A tryptophan lies among the aromatic strand residues that form this site on a chitin-binding type-2 domain-containing protein from Pancrustacea. The starting binder was a helical miniprotein of 66 residues.

Target: MESTSWTIALSAVVALLYVHWAASQGALEYPTYNEVPQGLMFSCSSRPPGYYADPQAQCQVWHWCLPSGAMYSFLCPNGTVFNQAVRVCDWWFNVDCPSSPDRYNVNDDLYRDAKGNYI

Starting binder: DKKEIREILKPEIKELKKELKKYKKEGGTVESFSEAVLSGEIKLKNPEIRNLLYVILELIEEEEKN

Predicted structure:
């Protein structure tokens, strides 16, 4: 029984250290980038012009694809992420970031004249 | 190059210039205008303006220098 008591105590200490270590790794529910991170795979190639949340950056980054194919990248303020459905930065708790690519087609009506041609 | 951006944002630039001019007549500043737009206190026709507010303000400033 004494060895069982020590085993339980050690396991509890290890678990507490792991939780503390995991918490210190910034396991936040929202991203807190201070700049657009490098290594994002998003590209405007083969995409209509418009606004695109970047799930790789947890949607804090969004990309503006121009009709020319040029790309500009932006950060939402900390605590907000890009809401693809309405194309604005929104509180992180209002946004389902992983599903953002399913909503990219909201851009299909942007930058077109009355005949449907890109401007 | 900013030429394409000006063409794409032409309606938004026009709207923001109009609203900024009105706000300044009431004694406001560009800084307080920006805060009011971002907070939603000043509502604009196209919500995308909030995402690009500082881009559009920079374009307006460049027009005034010319």
């Amino acid at each position: 029984m004494e060895s069982t008591s020590w085993t339980i105590a050690l396991s509890a200490v290890v678990a507490l250290l792991y939780v503390h270590w995991a918490a210190s790794q910034g396991a936040l529910e929202y991203p807190t980038y201070n700049e657009v991170p490098q290594g994002l795979m998003f590209s405007c190639s083969s995409r209509p012009p418009g606004y695109y949340a970047d799930p790789q950056a947890q949607c804090q980054v969004w990309h503006w694809c121009l009709p020319s194919g040029a790309m500009y990248s932006f950060l939402c303020p900390n605590g907000t992420v890009f809401n693809q459905a309405v194309r604005v930065c929104d509180w992180w708790f209002n946004v389902d970031c992983p599903s953002s690519p399913d909503r990219y087609n909201v851009n299909d009506d942007l930058y077109r004249d009355a005949k449907g041609n890109y401007i | 190059d900013k030429k394409e951006i000006r063409e794409i944002l032409k309606p938004e630039i026009k709207e923001l210039k109009k609203e900024l001019k009105k706000y300044k007549k009431e004694g406001g500043t560009v800084e307080s205008f920006s805060e009011a737009v971002l907070s939603g206190e000043i509502k604009l026709k196209n919500p995308e303006i909030r995402n690009l507010l500082y881009v559009i303000l920079e374009l307006i400033e460049e027009e005034e220098k010319n």

All structures and changes in binding described here were computed by a model, not measured.

Initially, the binder's first helix lay against target W64, L66 and Y72, while its third met target Y51, W62, W64, F74 and R87 through C89.

## Candidate 1: Y54F

The first substitution removed the hydroxyl from binder Y54, a third-helix residue with no steady target contact. It was predicted to be neutral. The phenylalanine also made no lasting contact, so the hydroxyl probably mattered little in this pose. The starting design remained the running best.

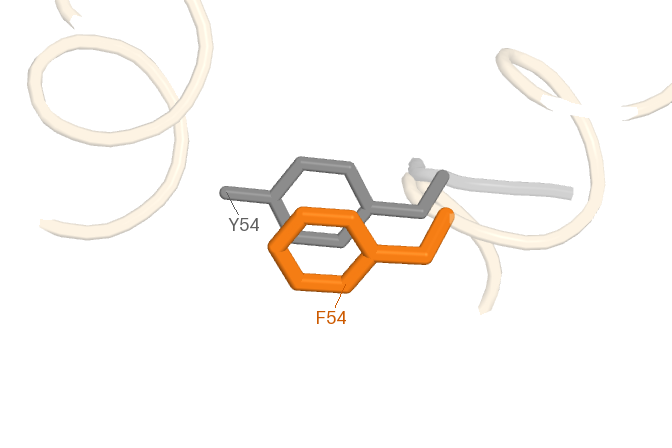
Binder Y54F, with no target residue near enough to draw; close-ups show old side chains in gray, new ones in orange and target residues in blue. Only one of the repeated predictions is pictured each time, with dashes for its possible hydrogen bonds; the text goes by what most predictions agree on, which may be fewer bonds.

## Candidate 2: D1E/L52M

Binder D1, in the terminal loop, grazed target Y72, while L52 in the third helix packed against target Y51, W62, W64 and F74. The pair ranked higher and became the running best. M52 kept all but F74, and E1 remained peripheral. The pose shifted: binder E4 traded its hydrogen bonds with target S68 for one with Y72, and binder I5 and I8 reached target F74 and W64, respectively. Flexible methionine may have let the helices resettle, but neither substitution was tested alone.

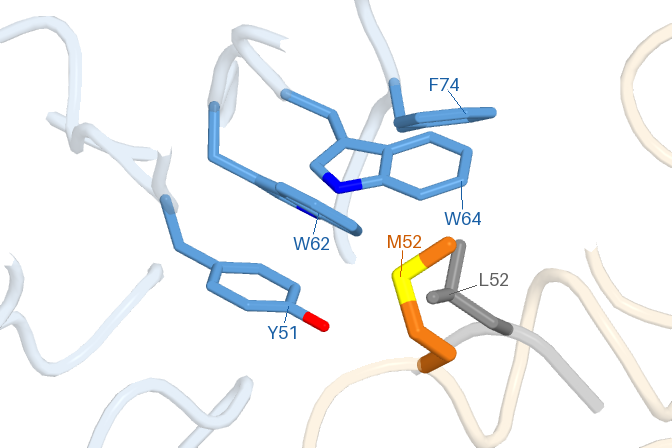
Binder L52M beside target Y51, W62, W64 and F74.

## Candidate 3: L9E/L38F

Binder L9, in the first helix, rested on target W64, and L38, in the second, only brushed target V88 and C89. The modelled interface deteriorated sharply, and no reliable pose emerged. A charge against the tryptophan or crowding by the new ring could have been responsible.

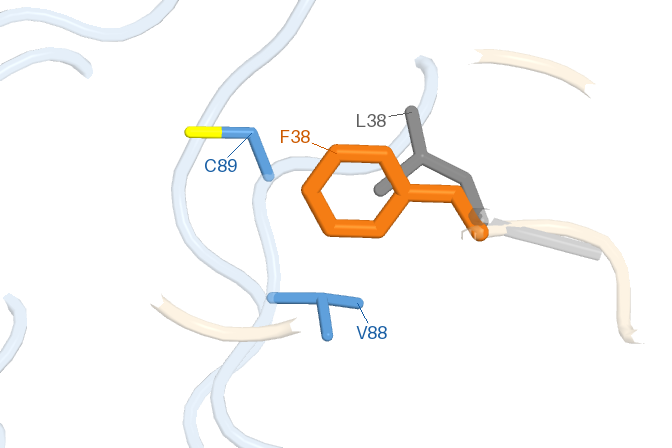
Binder L38F, overlaid on the earlier pose, near target V88 and C89.

## Candidate 4: R50K

Binder R50, in the third helix, lay against target V88. Lysine ranked about the same and was not kept. It preserved the contact, suggesting that either residue's aliphatic stem could cover the valine.

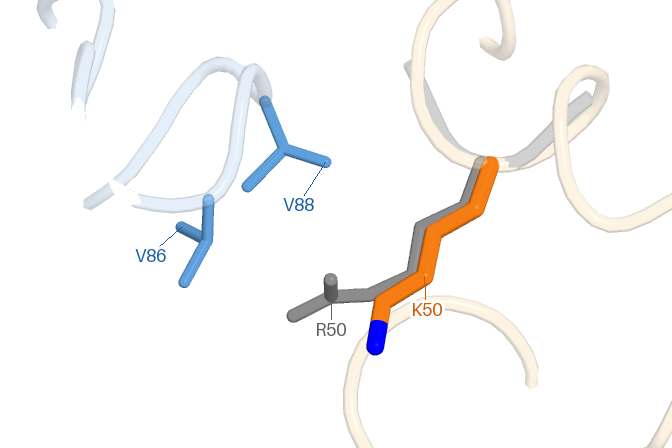
Binder R50K near target V86 and V88.

## Candidate 5: Y54F

In the shifted pose, binder Y54 now touched target P77 and C89. This time, removing its hydroxyl was predicted to be strongly beneficial, and F54 was carried forward. The ring kept both partners, while binder E48 gained packing and a hydrogen bond with target Y111. A wholly nonpolar ring probably suited the proline and cysteine better, an advantage available only once the position met the target.

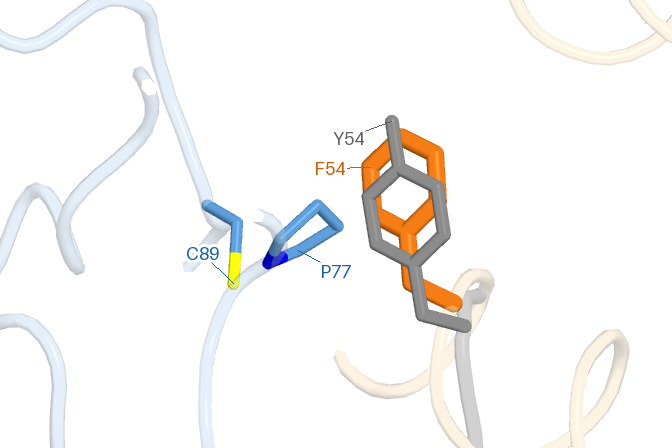
Binder Y54F against target P77 and C89.

## Candidate 6: M52F

Binder M52 sat among target Y51, W62, W64 and F74. With phenylalanine there, the candidate ranked lower. The ring touched the same residues, but binder I8 lost target L66 and binder E48 lost target Y111. A rigid, bulky group may have pushed neighboring contacts apart.

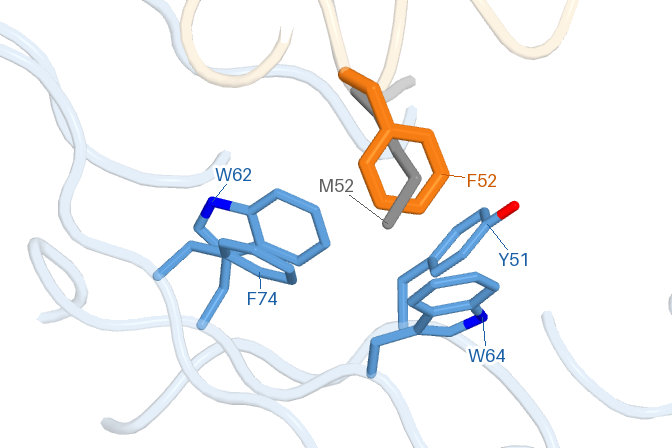
Binder M52F among target Y51, W62, W64 and F74.

## Candidate 7: E4D/L9N

Both substitutions fell in the binder's first helix, where E4 packed and hydrogen-bonded with target Y72, and L9 covered target W64. Together they were predicted to be highly deleterious, leaving the binder without a dependable placement. Aspartate may have been too short, or asparagine too polar; their effects could not be separated.

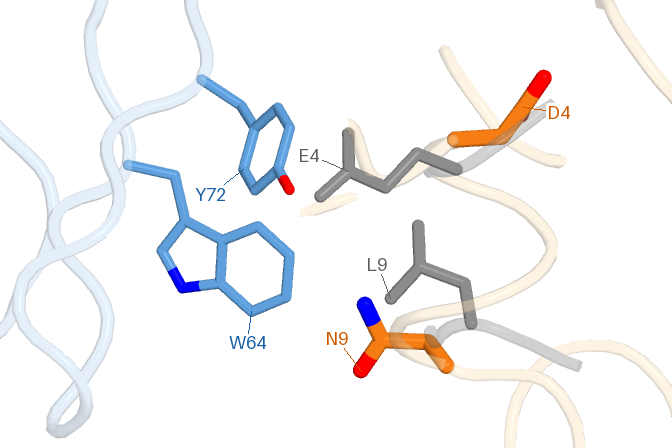
Binder E4D/L9N, overlaid on the earlier pose, near target W64 and Y72.

## Candidate 8: E48L

Binder E48, in the third helix, packed against target Y51 and Y111 and hydrogen-bonded to both. Leucine ranked far lower. It retained only the packing on Y51, which suggested that these tyrosines needed a polar partner as well as a surface to lean on.

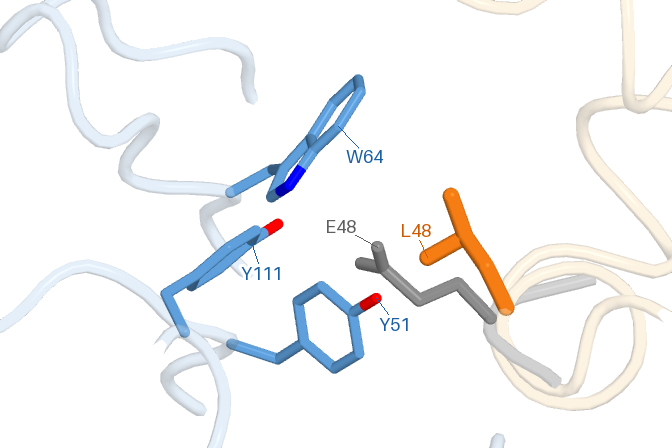
Binder E48L near target Y51, W64 and Y111.

## Candidate 9: L9A

This substitution trimmed binder L9, which lay on target W64, to a methyl group. The modelled interface deteriorated greatly. Alanine made no steady target contact, and binder E48 also lost target Y111. The tryptophan apparently needed a sizable nonpolar partner, consistent with the earlier candidates carrying glutamate or asparagine here.

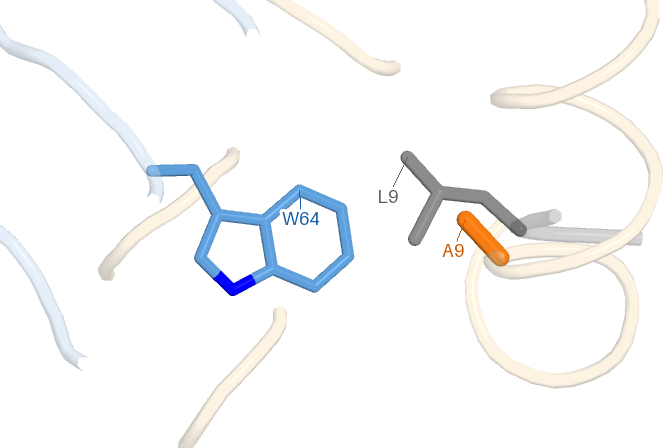
Binder L9A opposite target W64.

## Candidate 10: V55A

Binder V55, in the third helix, contacted target W62 and F74. Alanine was predicted to be beneficial and joined the running best. It touched only F74, but binder I5 gained target W64. The smaller side chain may have allowed closer seating, and alanine also generally favors a helix more than valine does.

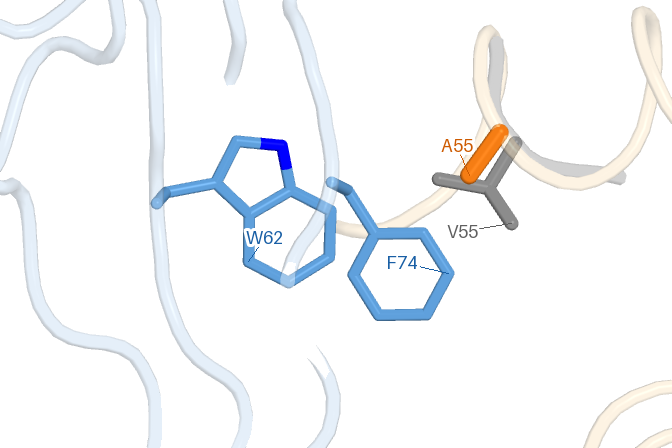
Binder V55A beside target W62 and F74.

## Candidate 11: N51F

Binder N51, in the third helix, packed against target Y51 and hydrogen-bonded to the backbone of target R87. Phenylalanine ranked much lower. It touched both residues without the hydrogen bond, while binder I5 and E48 lost packing contacts. Nonpolar bulk seemed a poor replacement for a bond to the backbone.

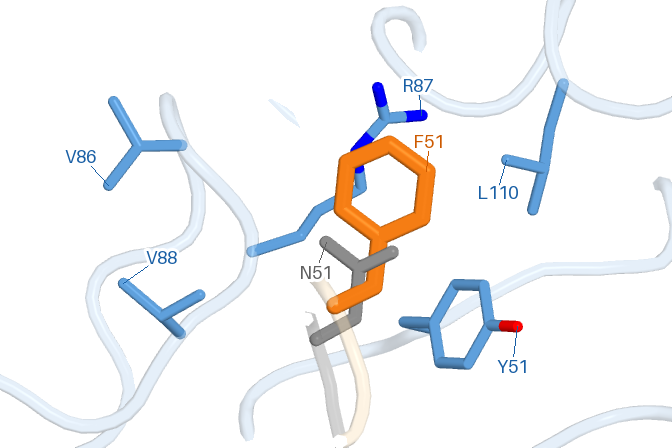
Binder N51F near target Y51, V86, R87, V88 and L110.

## Candidate 12: E1Q/N51L

Binder E1 scarcely reached target Y72, whereas binder N51 linked target Y51 and the R87 backbone. The predicted effect was severely deleterious, and the model found no convincing pose. Leucine, similar to asparagine in size but lacking its amide, was the likelier cause, although E1Q could have contributed.

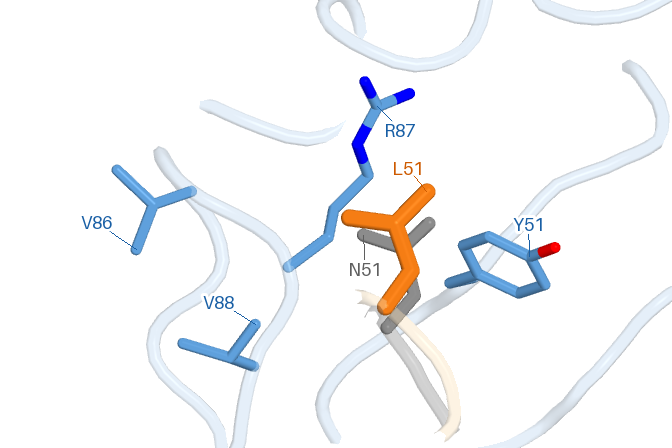
Binder N51L near target Y51, V86, R87 and V88.

## Candidate 13: N51P

Proline was next placed at binder N51, the partner of target Y51 and the R87 backbone. The modelled interface deteriorated markedly. Packing on both remained and binder M52 gained target F74, but the hydrogen bond to R87 disappeared, as did that between binder E48 and target Y111. Proline cannot donate a hydrogen bond and may also have strained the helix.

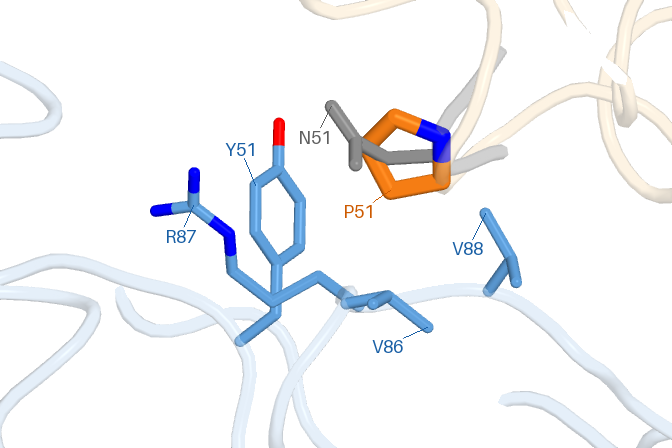
Binder N51P near target Y51, V86, R87 and V88.

## Candidate 14: N51D

Aspartate preserved the shape of binder N51, which fitted beside target Y51 and the R87 backbone, while exchanging its amide for a carboxylate. It ranked far lower, with no trustworthy pose. Asparagine probably donated its hydrogen bond to a backbone carbonyl, something none of the replacement side chains could do.

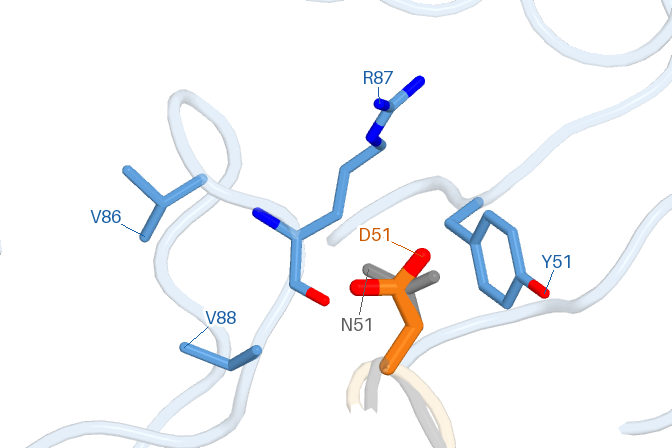
Binder N51D, overlaid on the earlier pose, near target Y51, V86, R87 and V88.

## Candidate 15: I8L

Binder I8, in the first helix, packed against target W64 and Y72. Its isomer leucine was predicted to be neutral and was not adopted. L8 added target L66 while binder I5 lost target W64, changes that may have offset each other.

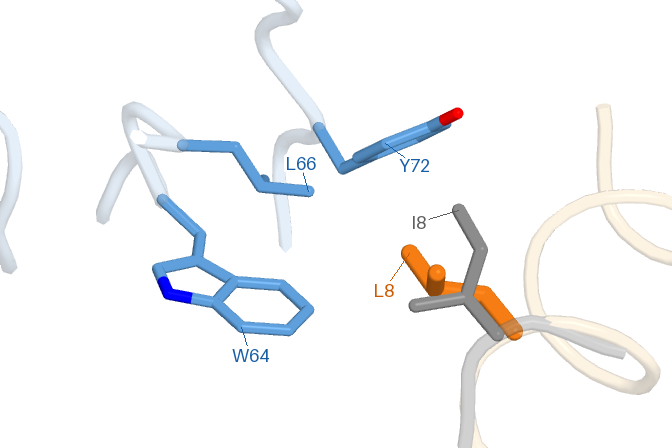
Binder I8L beside target W64, L66 and Y72.

## Candidate 16: M52K

Binder M52 now lay against target Y51, W62 and W64. With lysine, the modelled interface improved, giving a new running best. K52 kept this packing and added a hydrogen bond to target Y51. Its unbranched stem probably fitted between the rings as methionine had, without the bulk of phenylalanine, while its amine supplied a polar contact.

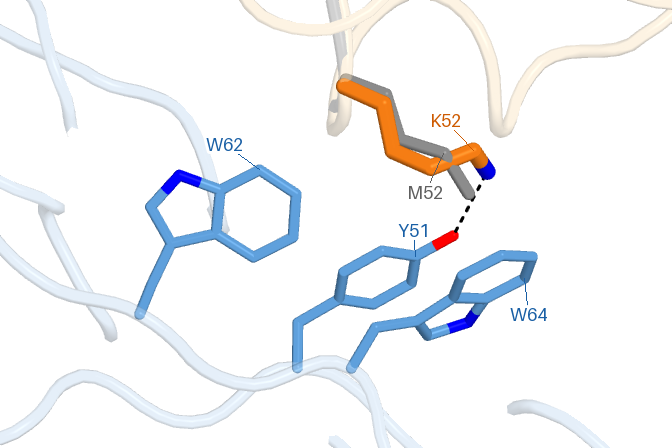
Binder M52K among target Y51, W62 and W64.

## Candidate 17: F54I

Binder F54 covered target P77 and C89. Isoleucine was predicted to be strongly deleterious and was discarded. It touched target L75 and P77 in a shifted pose. New hydrogen bonds formed elsewhere, but binder I5, I8 and L38 lost target F74, L66 and V88, respectively. Hydrophobicity alone seemed insufficient, and the flat ring may have helped set the binder's orientation.

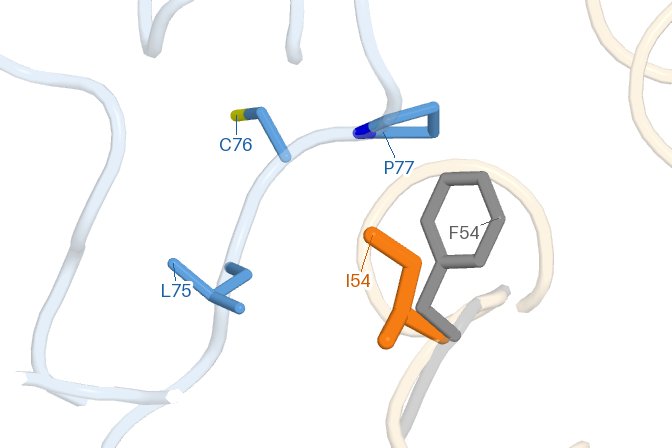
Binder F54I near target L75, C76 and P77, with the old binder overlaid on the new pose.

## What the target wants

The best design was candidate 16, which carried D1E/L52K/Y54F/V55A. It ranked far higher than the start, and its interface was predicted with confidence.

Final binder: EKKEIREILKPEIKELKKELKKYKKEGGTVESFSEAVLSGEIKLKNPEIRNKLFAILELIEEEEKN

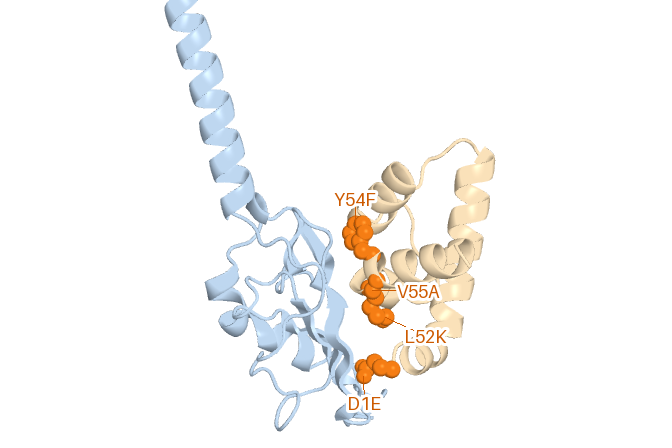
The final complex, with the target in pale blue, the binder in pale orange and side chains that differ from the start as orange spheres.

The predictions favored sizable aliphatic residues at binder positions 5, 8 and 9 over the target patch around W64, with binder E4 bonding to target Y72. In the third helix, they favored glutamate at 48 for target Y51 and Y111, asparagine at 51 for the target R87 backbone, and a long, flexible lysine at 52 among the aromatic rings. Phenylalanine at 54 suited target P77 and C89, and a small alanine at 55 suited target F74. Lysine at binder position 50 and leucine at 8 were tolerated.

The predictions argued against shrinking binder L9, and probably against making it polar. They also disfavored a nonpolar residue at 48, loss of the amide at 51, a bulky ring at 52, and either a hydroxyl or a branched aliphatic replacement at 54 once that position faced the target.